Biochemist: Which surface of this glycosyltransferase does our 69-residue minibinder cover?

The target is: MTRQSLVVMVKEPHPGRVKTRLGRELGMIAAAWWFRHQVARLLRRVEDPRWRLVLAVSPDAEGLASRVWPAHLPRMPQGKGDLGDRMRRIFRSLPPGPVCIVGADIPGIDRPHIARAFAALGGHDAVIGPAPDGGYWLIGLKRTTTVPARLFEGVRWSSAHARADTVASLGRCRVALVDTLSDVDEARDLSPAAAQRPAARFPPAPARPPR

The starting binder is: MSVFERFNLQDEADMRTMLKLLHQFRRVLTRILDPDNPKYNLSPEGRAYFEEQLADAEESIAIIEEHLQ

Modelled complex:
Amino acid sequence: MTRQSLVVMVKEPHPGRVKTRLGRELGMIAAAWWFRHQVARLLRRVEDPRWRLVLAVSPDAEGLASRVWPAHLPRMPQGKGDLGDRMRRIFRSLPPGPVCIVGADIPGIDRPHIARAFAALGGHDAVIGPAPDGGYWLIGLKRTTTVPARLFEGVRWSSAHARADTVASLGRCRVALVDTLSDVDEARDLSPAAAQRPAARFPPAPARPPR
Amino acid sequence: MSVFERFNLQDEADMRTMLKLLHQFRRVLTRILDPDNPKYNLSPEGRAYFEEQLADAEESIAIIEEHLQ
């Protein structure tokens, strides 16, 4: 029987690069430490013997060497490219068995949500945890067949279309929808409503350095 | 689980840094949640979120301060 893996995508918490809207209220150093604290809380809340908990880190070398994340958890690099490239790489790189991917900034996530996502893969090829804004907080694959070659192609990230585009990119996969969870974005509540945008569920790709 | 493991901190210097920043965070959250503060227009969901964050900060401060005594 193959082991289920939960992958949490994390970003090295540099001041000014994480929680920047909250950082304008707290200070950028404080916001980065708060992000680190919130991730530590999330990891404790979802750690469970029913699945292997793996961190997908970014940037690659810095995240693999980082002392910010618990040392006992295995790590893998996210690699280069956009969010789709990184998640596709995660799905292709893990040992055999179902894989679910979540972001690090989803305050309501807990073990029952994860357990239901893996249970849905007993009867489906893929699972999505929807968000109310047209995004999603979780995507998982059963991985009994090859990862679809066009998975995540054409997805409009950071938009109300992200979930629908992702479902389309799964092709003929049977997709289950599980619990709906929303991200409560502190910047959204601290900003005028007209300036609000859908919250990202997964960390954005770091800027590519010039060659 | 040790306090270091609970907060994923490497040493007491990091713990004292976290404590200082938790006090700063608590003060800012208290200001954000102040019903007389005209700067913020919190939704009920936003208020609940910041209240949970304040409670977490206060609990974390208490745990760390007890350890450092």
């Amino acid at each position: 029987m193959t082991r289920q893996s939960l992958v949490v995508m994390v970003k090295e918490p540099h001041p000014g690069r994480v929680k920047t809207r909250l950082g304008r209220e707290l200070g950028m150093i404080a916001a980065a430490w708060w992000f680190r604290h919130q991730v530590a809380r999330l990891l404790r809340r979802v750690e469970d013997p029913r699945w292997r908990l793996v961190l997908a880190v970014s940037p690659d070398a810095e995240g693999l060497a980082s002392r910010v994340w618990p040392a006992h958890l295995p790590r893998m690099p996210q690699g280069k490219g956009d969010l789709g490239d990184r998640m596709r790489r995660i799905f292709r790189s893990l040992p055999p068995g179902p894989v679910c991917i979540v972001g690090a900034d989803i305050p309501g996530i807990d073990r029952p949500h994860i357990a239901r996502a893996f249970a849905a893969l007993g009867g489906h090829d893929a699972v999505i945890g929807p968000a109310p804004d047209g995004g999603y907080w979780l995507i998982g694959l059963k991985r009994t067949t090859t990862v679809p070659a066009r998975l995540f192609e054409g997805v409009r990230w950071s938009s109300a279309h992200a979930r629908a585009d992702t479902v389309a990119s799964l092709g003929r996969c049977r997709v289950a929808l599980v619990d709906t969870l929303s991200d409560v974005d502190e910047a959204r509540d601290l900003s005028p409503a007209a300036a609000q945008r859908p919250a990202a569920r997964f960390p954005p790709a770091p800027a590519r350095p010039p060659r | 689980m040790s306090v270091f493991e609970r907060f994923n901190l490497q040493d007491e210097a990091d713990m004292r840094t976290m404590l200082k920043l938790l006090h700063q965070f608590r003060r800012v959250l208290t200001r954000i949640l102040d019903p007389d503060n005209p700067k913020y227009n919190l939704s009920p969901e936003g208020r609940a979120y910041f209240e949970e964050q304040l409670a977490d900060a206060e609990e974390s401060i208490a745990i760390i301060e007890e350890h450092l005594q």

Structural biologist: A mostly helical face bearing W33, W34, H37 and R41, together with the loop from R67 to P70 and a stretch around V184. The structures and binding effects, however plausible, are computed, not measured. Each candidate is compared with the parent sequence, the best design so far.

Biochemist: What happens to affinity when Y49->F is introduced into the binder?

Structural biologist: Predicted affinity falls. Y49, in the binder's third helix, rests against target P107 and V184, and the candidate cannot be placed reliably. The hydroxyl seems to matter, though those contacts don't show why.

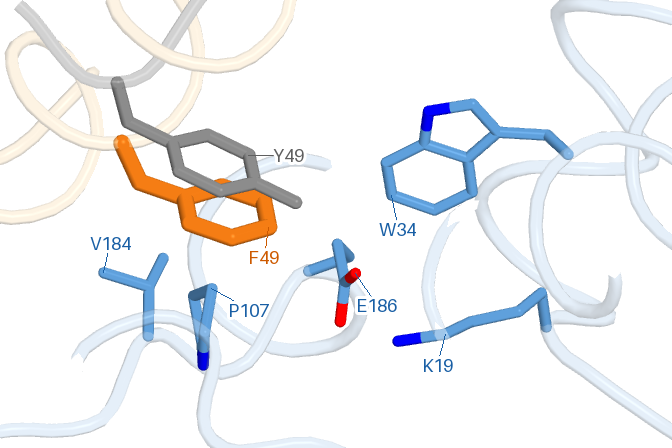
Y49->F, with the old side chain gray, the new one orange, and target residues including P107 and V184 blue. These views use one predicted model apiece and draw its polar contacts as dashes; the text counts only contacts that most of the models share.

Biochemist: Does L21->H favour or disfavour binding?

Structural biologist: It favours predicted binding and joins the parent sequence. In the second helix, histidine lies against target A30 and W33 just as leucine does, while binder L22 gains contact with target H37. A flat ring may suit the tryptophan better.

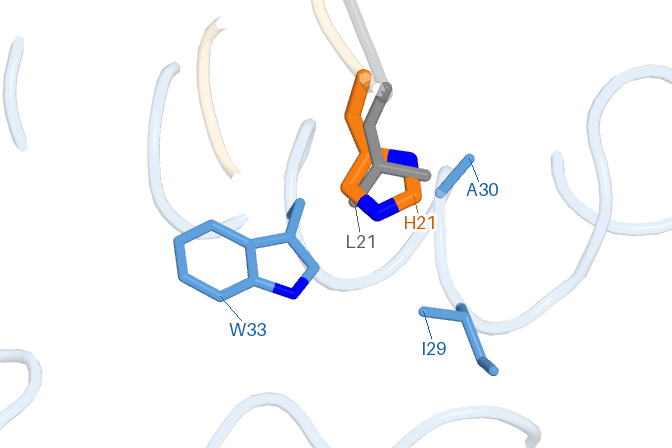
L21->H beside target I29, A30 and W33.

Biochemist: Is M18->V/G46->R harmful or helpful to the complex?

Structural biologist: Very harmful in the prediction, leaving no convincing arrangement. M18, in the second helix, touches target W33 and H37, and the backbone of G46, in the third, hydrogen-bonds to target D189. Valine may lack reach, or arginine may crowd the site, but neither can be singled out.

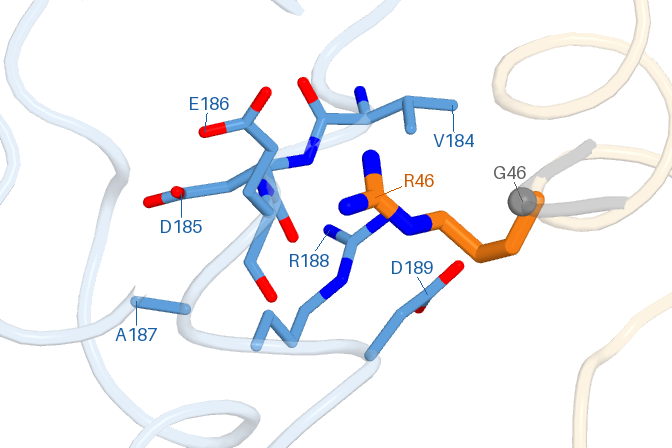
G46->R overlaid on the parent's pose, near target V184 through D189.

Biochemist: Does F7->T outperform the parent sequence?

Structural biologist: No, it is predicted to underperform badly, with no dependable placement. F7, in the first helix, leans on target H37, and a small, branched threonine probably cannot replace that ring.

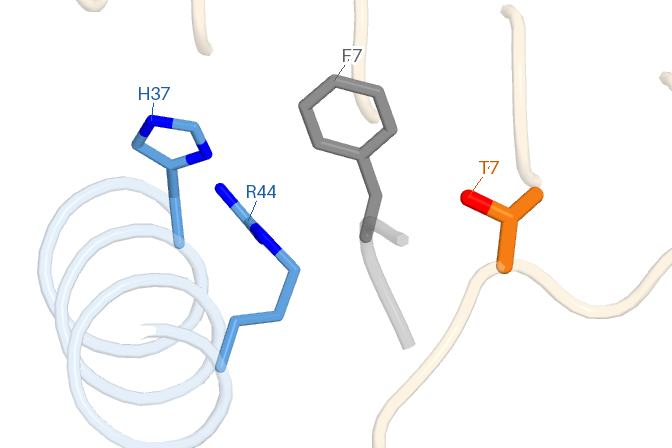
F7->T overlaid on the parent's pose, near target H37 and R44.

Biochemist: If Q24->I is made, does binding suffer?

Structural biologist: No, predicted binding holds steady. Q24, in the second helix, sits against target L26, whereas isoleucine only grazes L26 and A30. Binder H21 gains contact with target I29, perhaps compensating. The parent sequence keeps Q24.

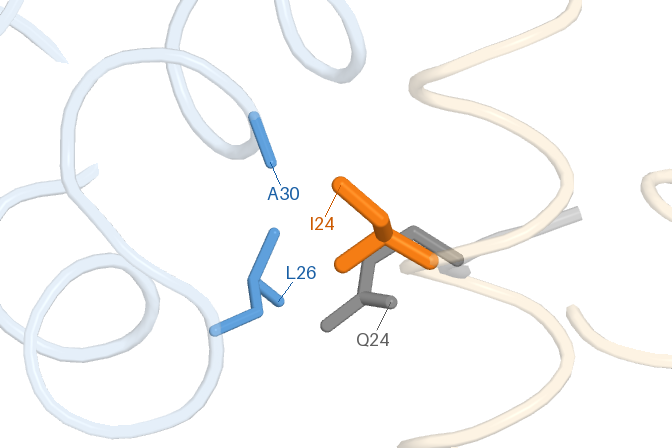
Q24->I beside target L26 and A30.

Biochemist: Is E52->Y likely to hurt the interaction?

Structural biologist: Yes, it is expected to hurt greatly. E52, in the third helix, forms a salt bridge with target R41. Tyrosine removes the charge and adds bulk, either of which could explain why no clear binding mode emerges.

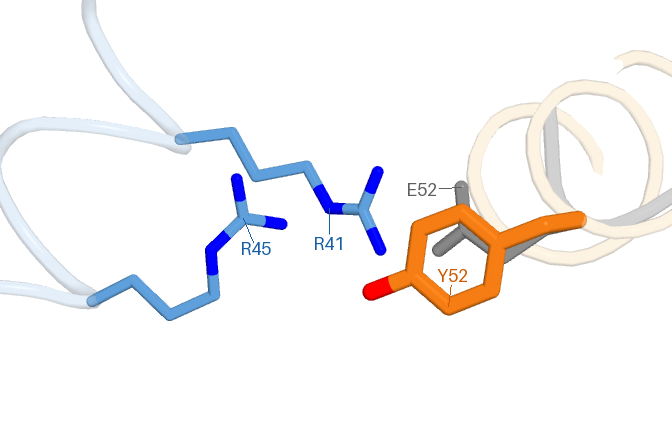
E52->Y overlaid on the parent's pose, near target R41 and R45.

Biochemist: What happens to affinity with F7->M/L22->I?

Structural biologist: Computed affinity falls sharply, and the binder's position becomes uncertain. F7 normally meets target H37, and L22, in the second helix, meets target W34 and H37. Losing the ring or branching near the backbone could disturb that patch, but the effects aren't separable.

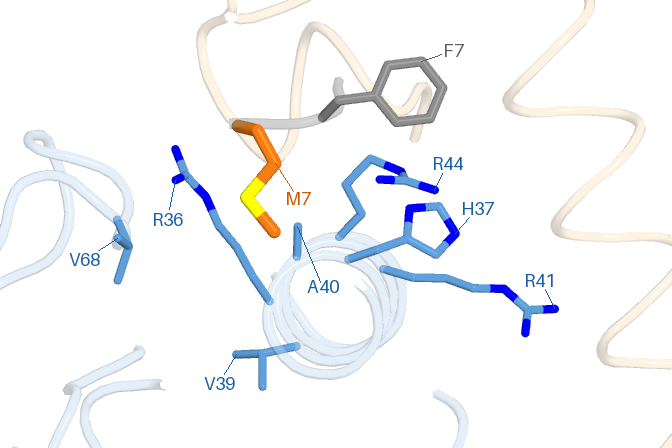
F7->M overlaid on the parent's pose, near target H37, A40 and R44.

Biochemist: Does E52->D favour or disfavour binding?

Structural biologist: It favours binding in the model, so D52 enters the parent sequence. The salt bridge to target R41 persists. The shorter acid may give up less flexibility in forming it, though the contacts themselves don't explain the gain.

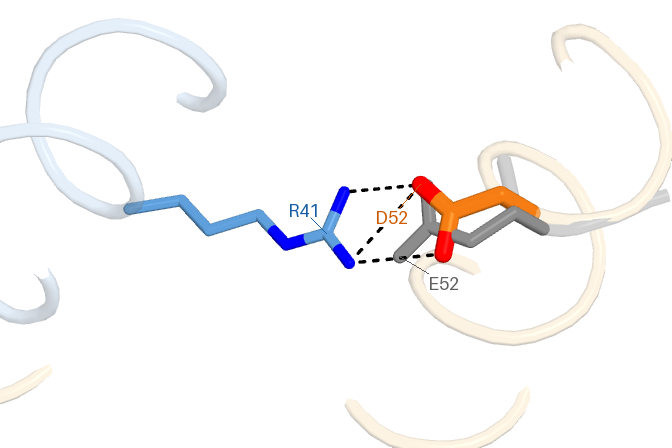
E52->D beside target R41.

Biochemist: Is Q10->R harmful or helpful?

Structural biologist: Harmful, as modelled. Q10, in the loop after the binder's first helix, hydrogen-bonds to the backbone of target R67. Arginine still touches R67 but loses that bond and brings like charges together, which probably outweighs a new contact between binder K39 and target P192.

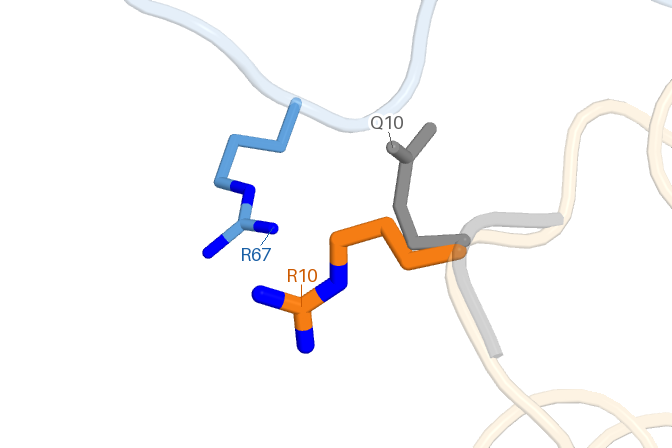
Q10->R beside target R67.

Biochemist: Does N8->I outperform the parent sequence?

Structural biologist: No, its predicted binding is far poorer. N8, in the same binder loop, hydrogen-bonds to the backbone of target V68 and W69 and nestles against W69 and P70, while its own backbone bonds to target R36. Isoleucine's side chain cannot hydrogen-bond, which may be why the candidate finds no settled position.

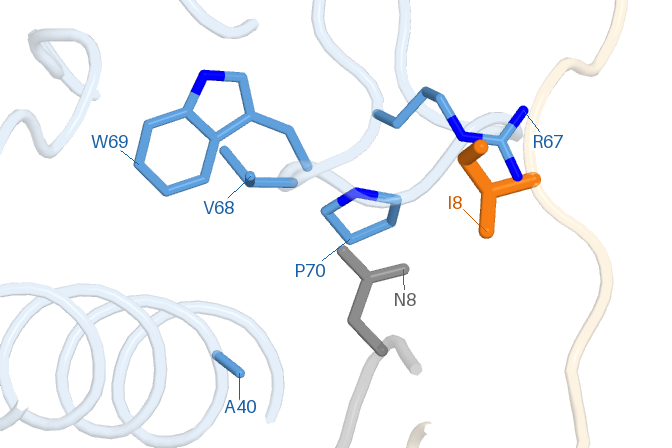
N8->I overlaid on the parent's pose, near target V68, W69 and P70.

Biochemist: With N8->G, does binding suffer?

Structural biologist: Yes, predicted binding suffers, though less than with isoleucine. Glycine keeps the backbone bond to target R36 but gives up the contacts with target V68, W69 and P70. An added bond from binder Q10 to target R67 apparently doesn't make up for them.

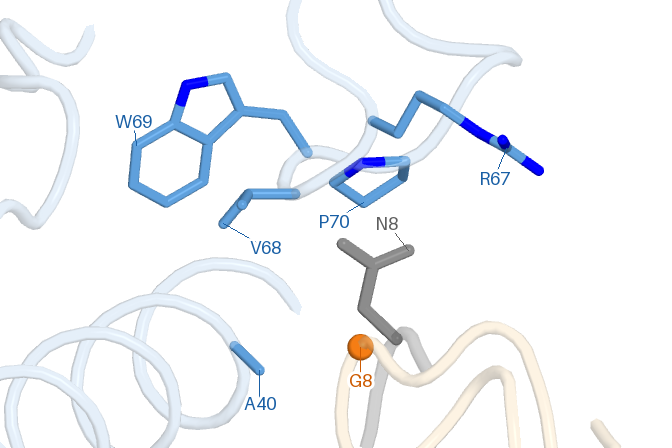
N8->G beside target V68, W69 and P70.

Biochemist: Is N8->L likely to hurt the interaction?

Structural biologist: Yes, severely, according to the prediction, which yields no trustworthy complex. Leucine is about asparagine's size but lacks its amide. Taken together, these substitutions suggest that a greasy group against the target loop's polar backbone costs more than an empty space. N8 stays.

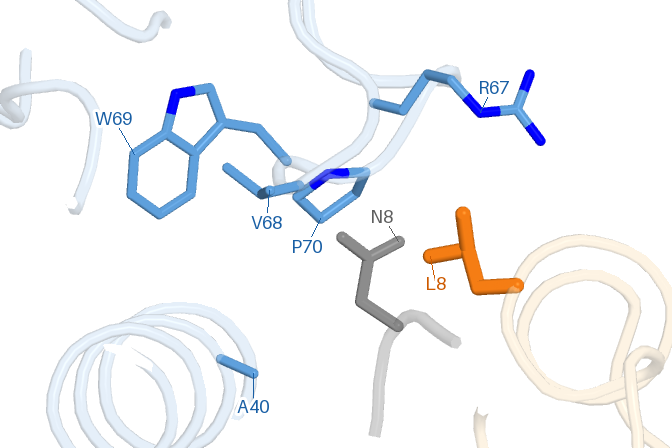
N8->L overlaid on the parent's pose, near target V68, W69 and P70.

Biochemist: What happens to affinity with F7->Y/E45->K?

Structural biologist: Predicted affinity rises, and both substitutions join the parent sequence. Y7 keeps a ring against target H37, adds a hydrogen bond to it and reaches target A40. In the third helix, E45 only brushes target V184, whereas K45 hydrogen-bonds to target S182. The binder also shifts: its M1 leaves target R44 for L43 and E47, and its backbone bonds to target R44 and R36 disappear. Either substitution, or both, could supply the gain.

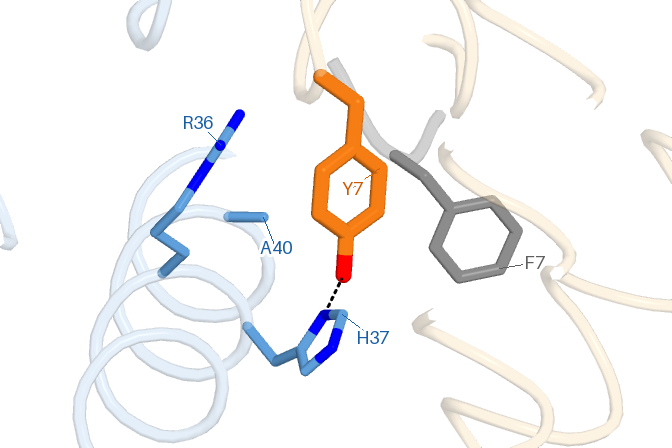
F7->Y beside target R36, H37 and A40.

Biochemist: Does Y7->A favour or disfavour binding?

Structural biologist: It strongly disfavours predicted binding. Alanine loses tyrosine's hold on target H37 and A40 and makes no lasting contact. The binder moves, and its M1 parts from target L43 and E47. As with threonine, the missing ring is the likely cause.

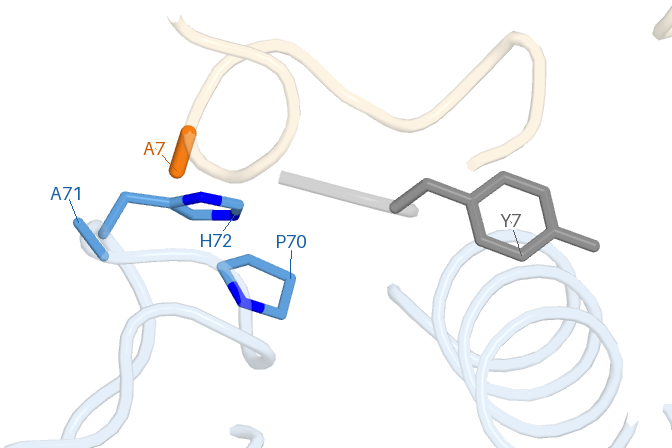
Y7->A with the parent overlaid on the new pose, near target P70, A71 and H72.

Biochemist: Is M1->A/L29->Y harmful or helpful?

Structural biologist: Very harmful in the model, so the parent sequence stands. M1, at the binder's tip, touches target L43, E47, P70 and H72, while alanine engages nothing consistently. In the second helix, L29 rests on target W34, and tyrosine hydrogen-bonds to it instead. Binder Y49 also loses a bond to target Q38. This pair alone can't tell us which substitution is responsible.

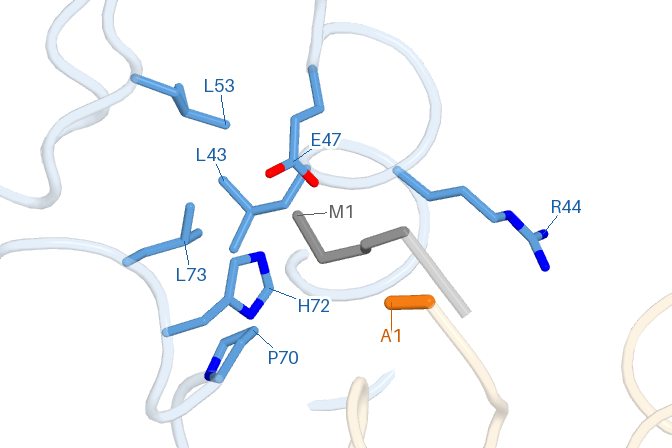
M1->A with target L43, E47, P70 and H72.

Biochemist: Does L29->Y alone outperform the parent sequence?

Structural biologist: Yes, it is predicted to outperform it and is kept. Y29 hydrogen-bonds to target W34 and lies against target L22, plausibly using both hydroxyl and ring. The binder shifts, restoring backbone bonds from its R6 and N8 to target R44 and R36. That implicates M1->A in the pair's loss, at least alongside Y29. Yet M1 leaves target L43 and E47 here too, so the contacts don't fully explain it.

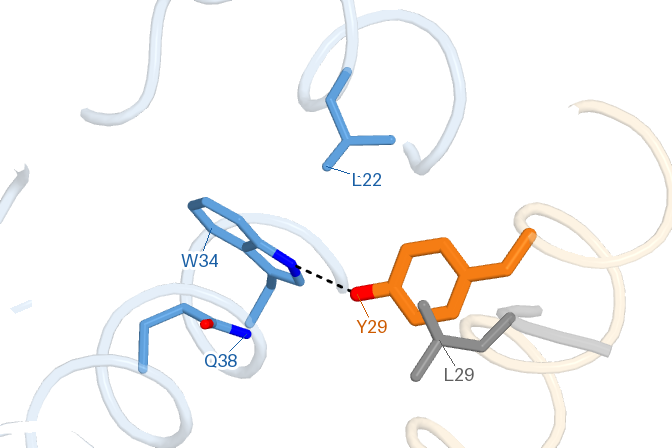
L29->Y beside target L22, W34 and Q38.

Biochemist: Which candidate ranks best overall?

Structural biologist: The one carrying F7->Y/L21->H/L29->Y/E45->K/E52->D. It is predicted to bind far better than the starting binder, and its interface is modelled with confidence.

Its sequence is: MSVFERYNLQDEADMRTMLKHLHQFRRVYTRILDPDNPKYNLSPKGRAYFEDQLADAEESIAIIEEHLQ

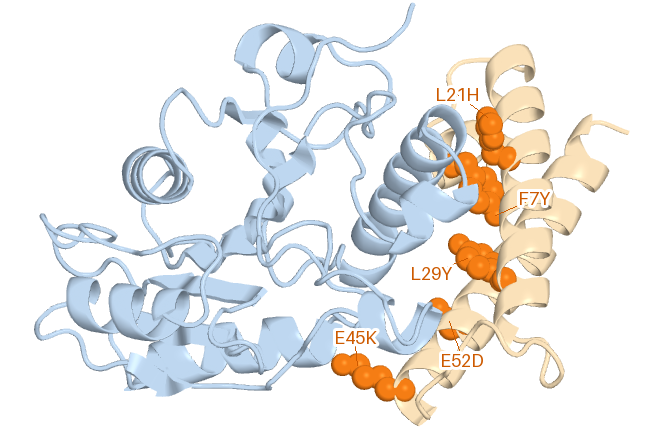
The whole final complex, with the target pale blue, the binder pale orange and side chains that differ from the start as orange spheres.

Biochemist: So what does this target want from a binder?

Structural biologist: The predictions favour rings along its aromatic helix: binder Y7 against target H37, H21 and F25 against target W33, and Y29 hydrogen-bonding to target W34. Around that patch they favour polar partners: binder N8 and Q10 at the target loop from R67 to P70, and an acid at binder position 52, preferably aspartate, facing target R41. Binder position 49 does better as tyrosine than phenylalanine, and M1 seems worth keeping. Binder K45 reaches target S182, though it is assessed only together with Y7, and position 24 tolerates isoleucine.

On the binder, the predictions argue against small side chains at 7, hydrophobic ones or glycine at 8, arginine at 10 beside target R67, and a bulky neutral ring in place of the acid at 52.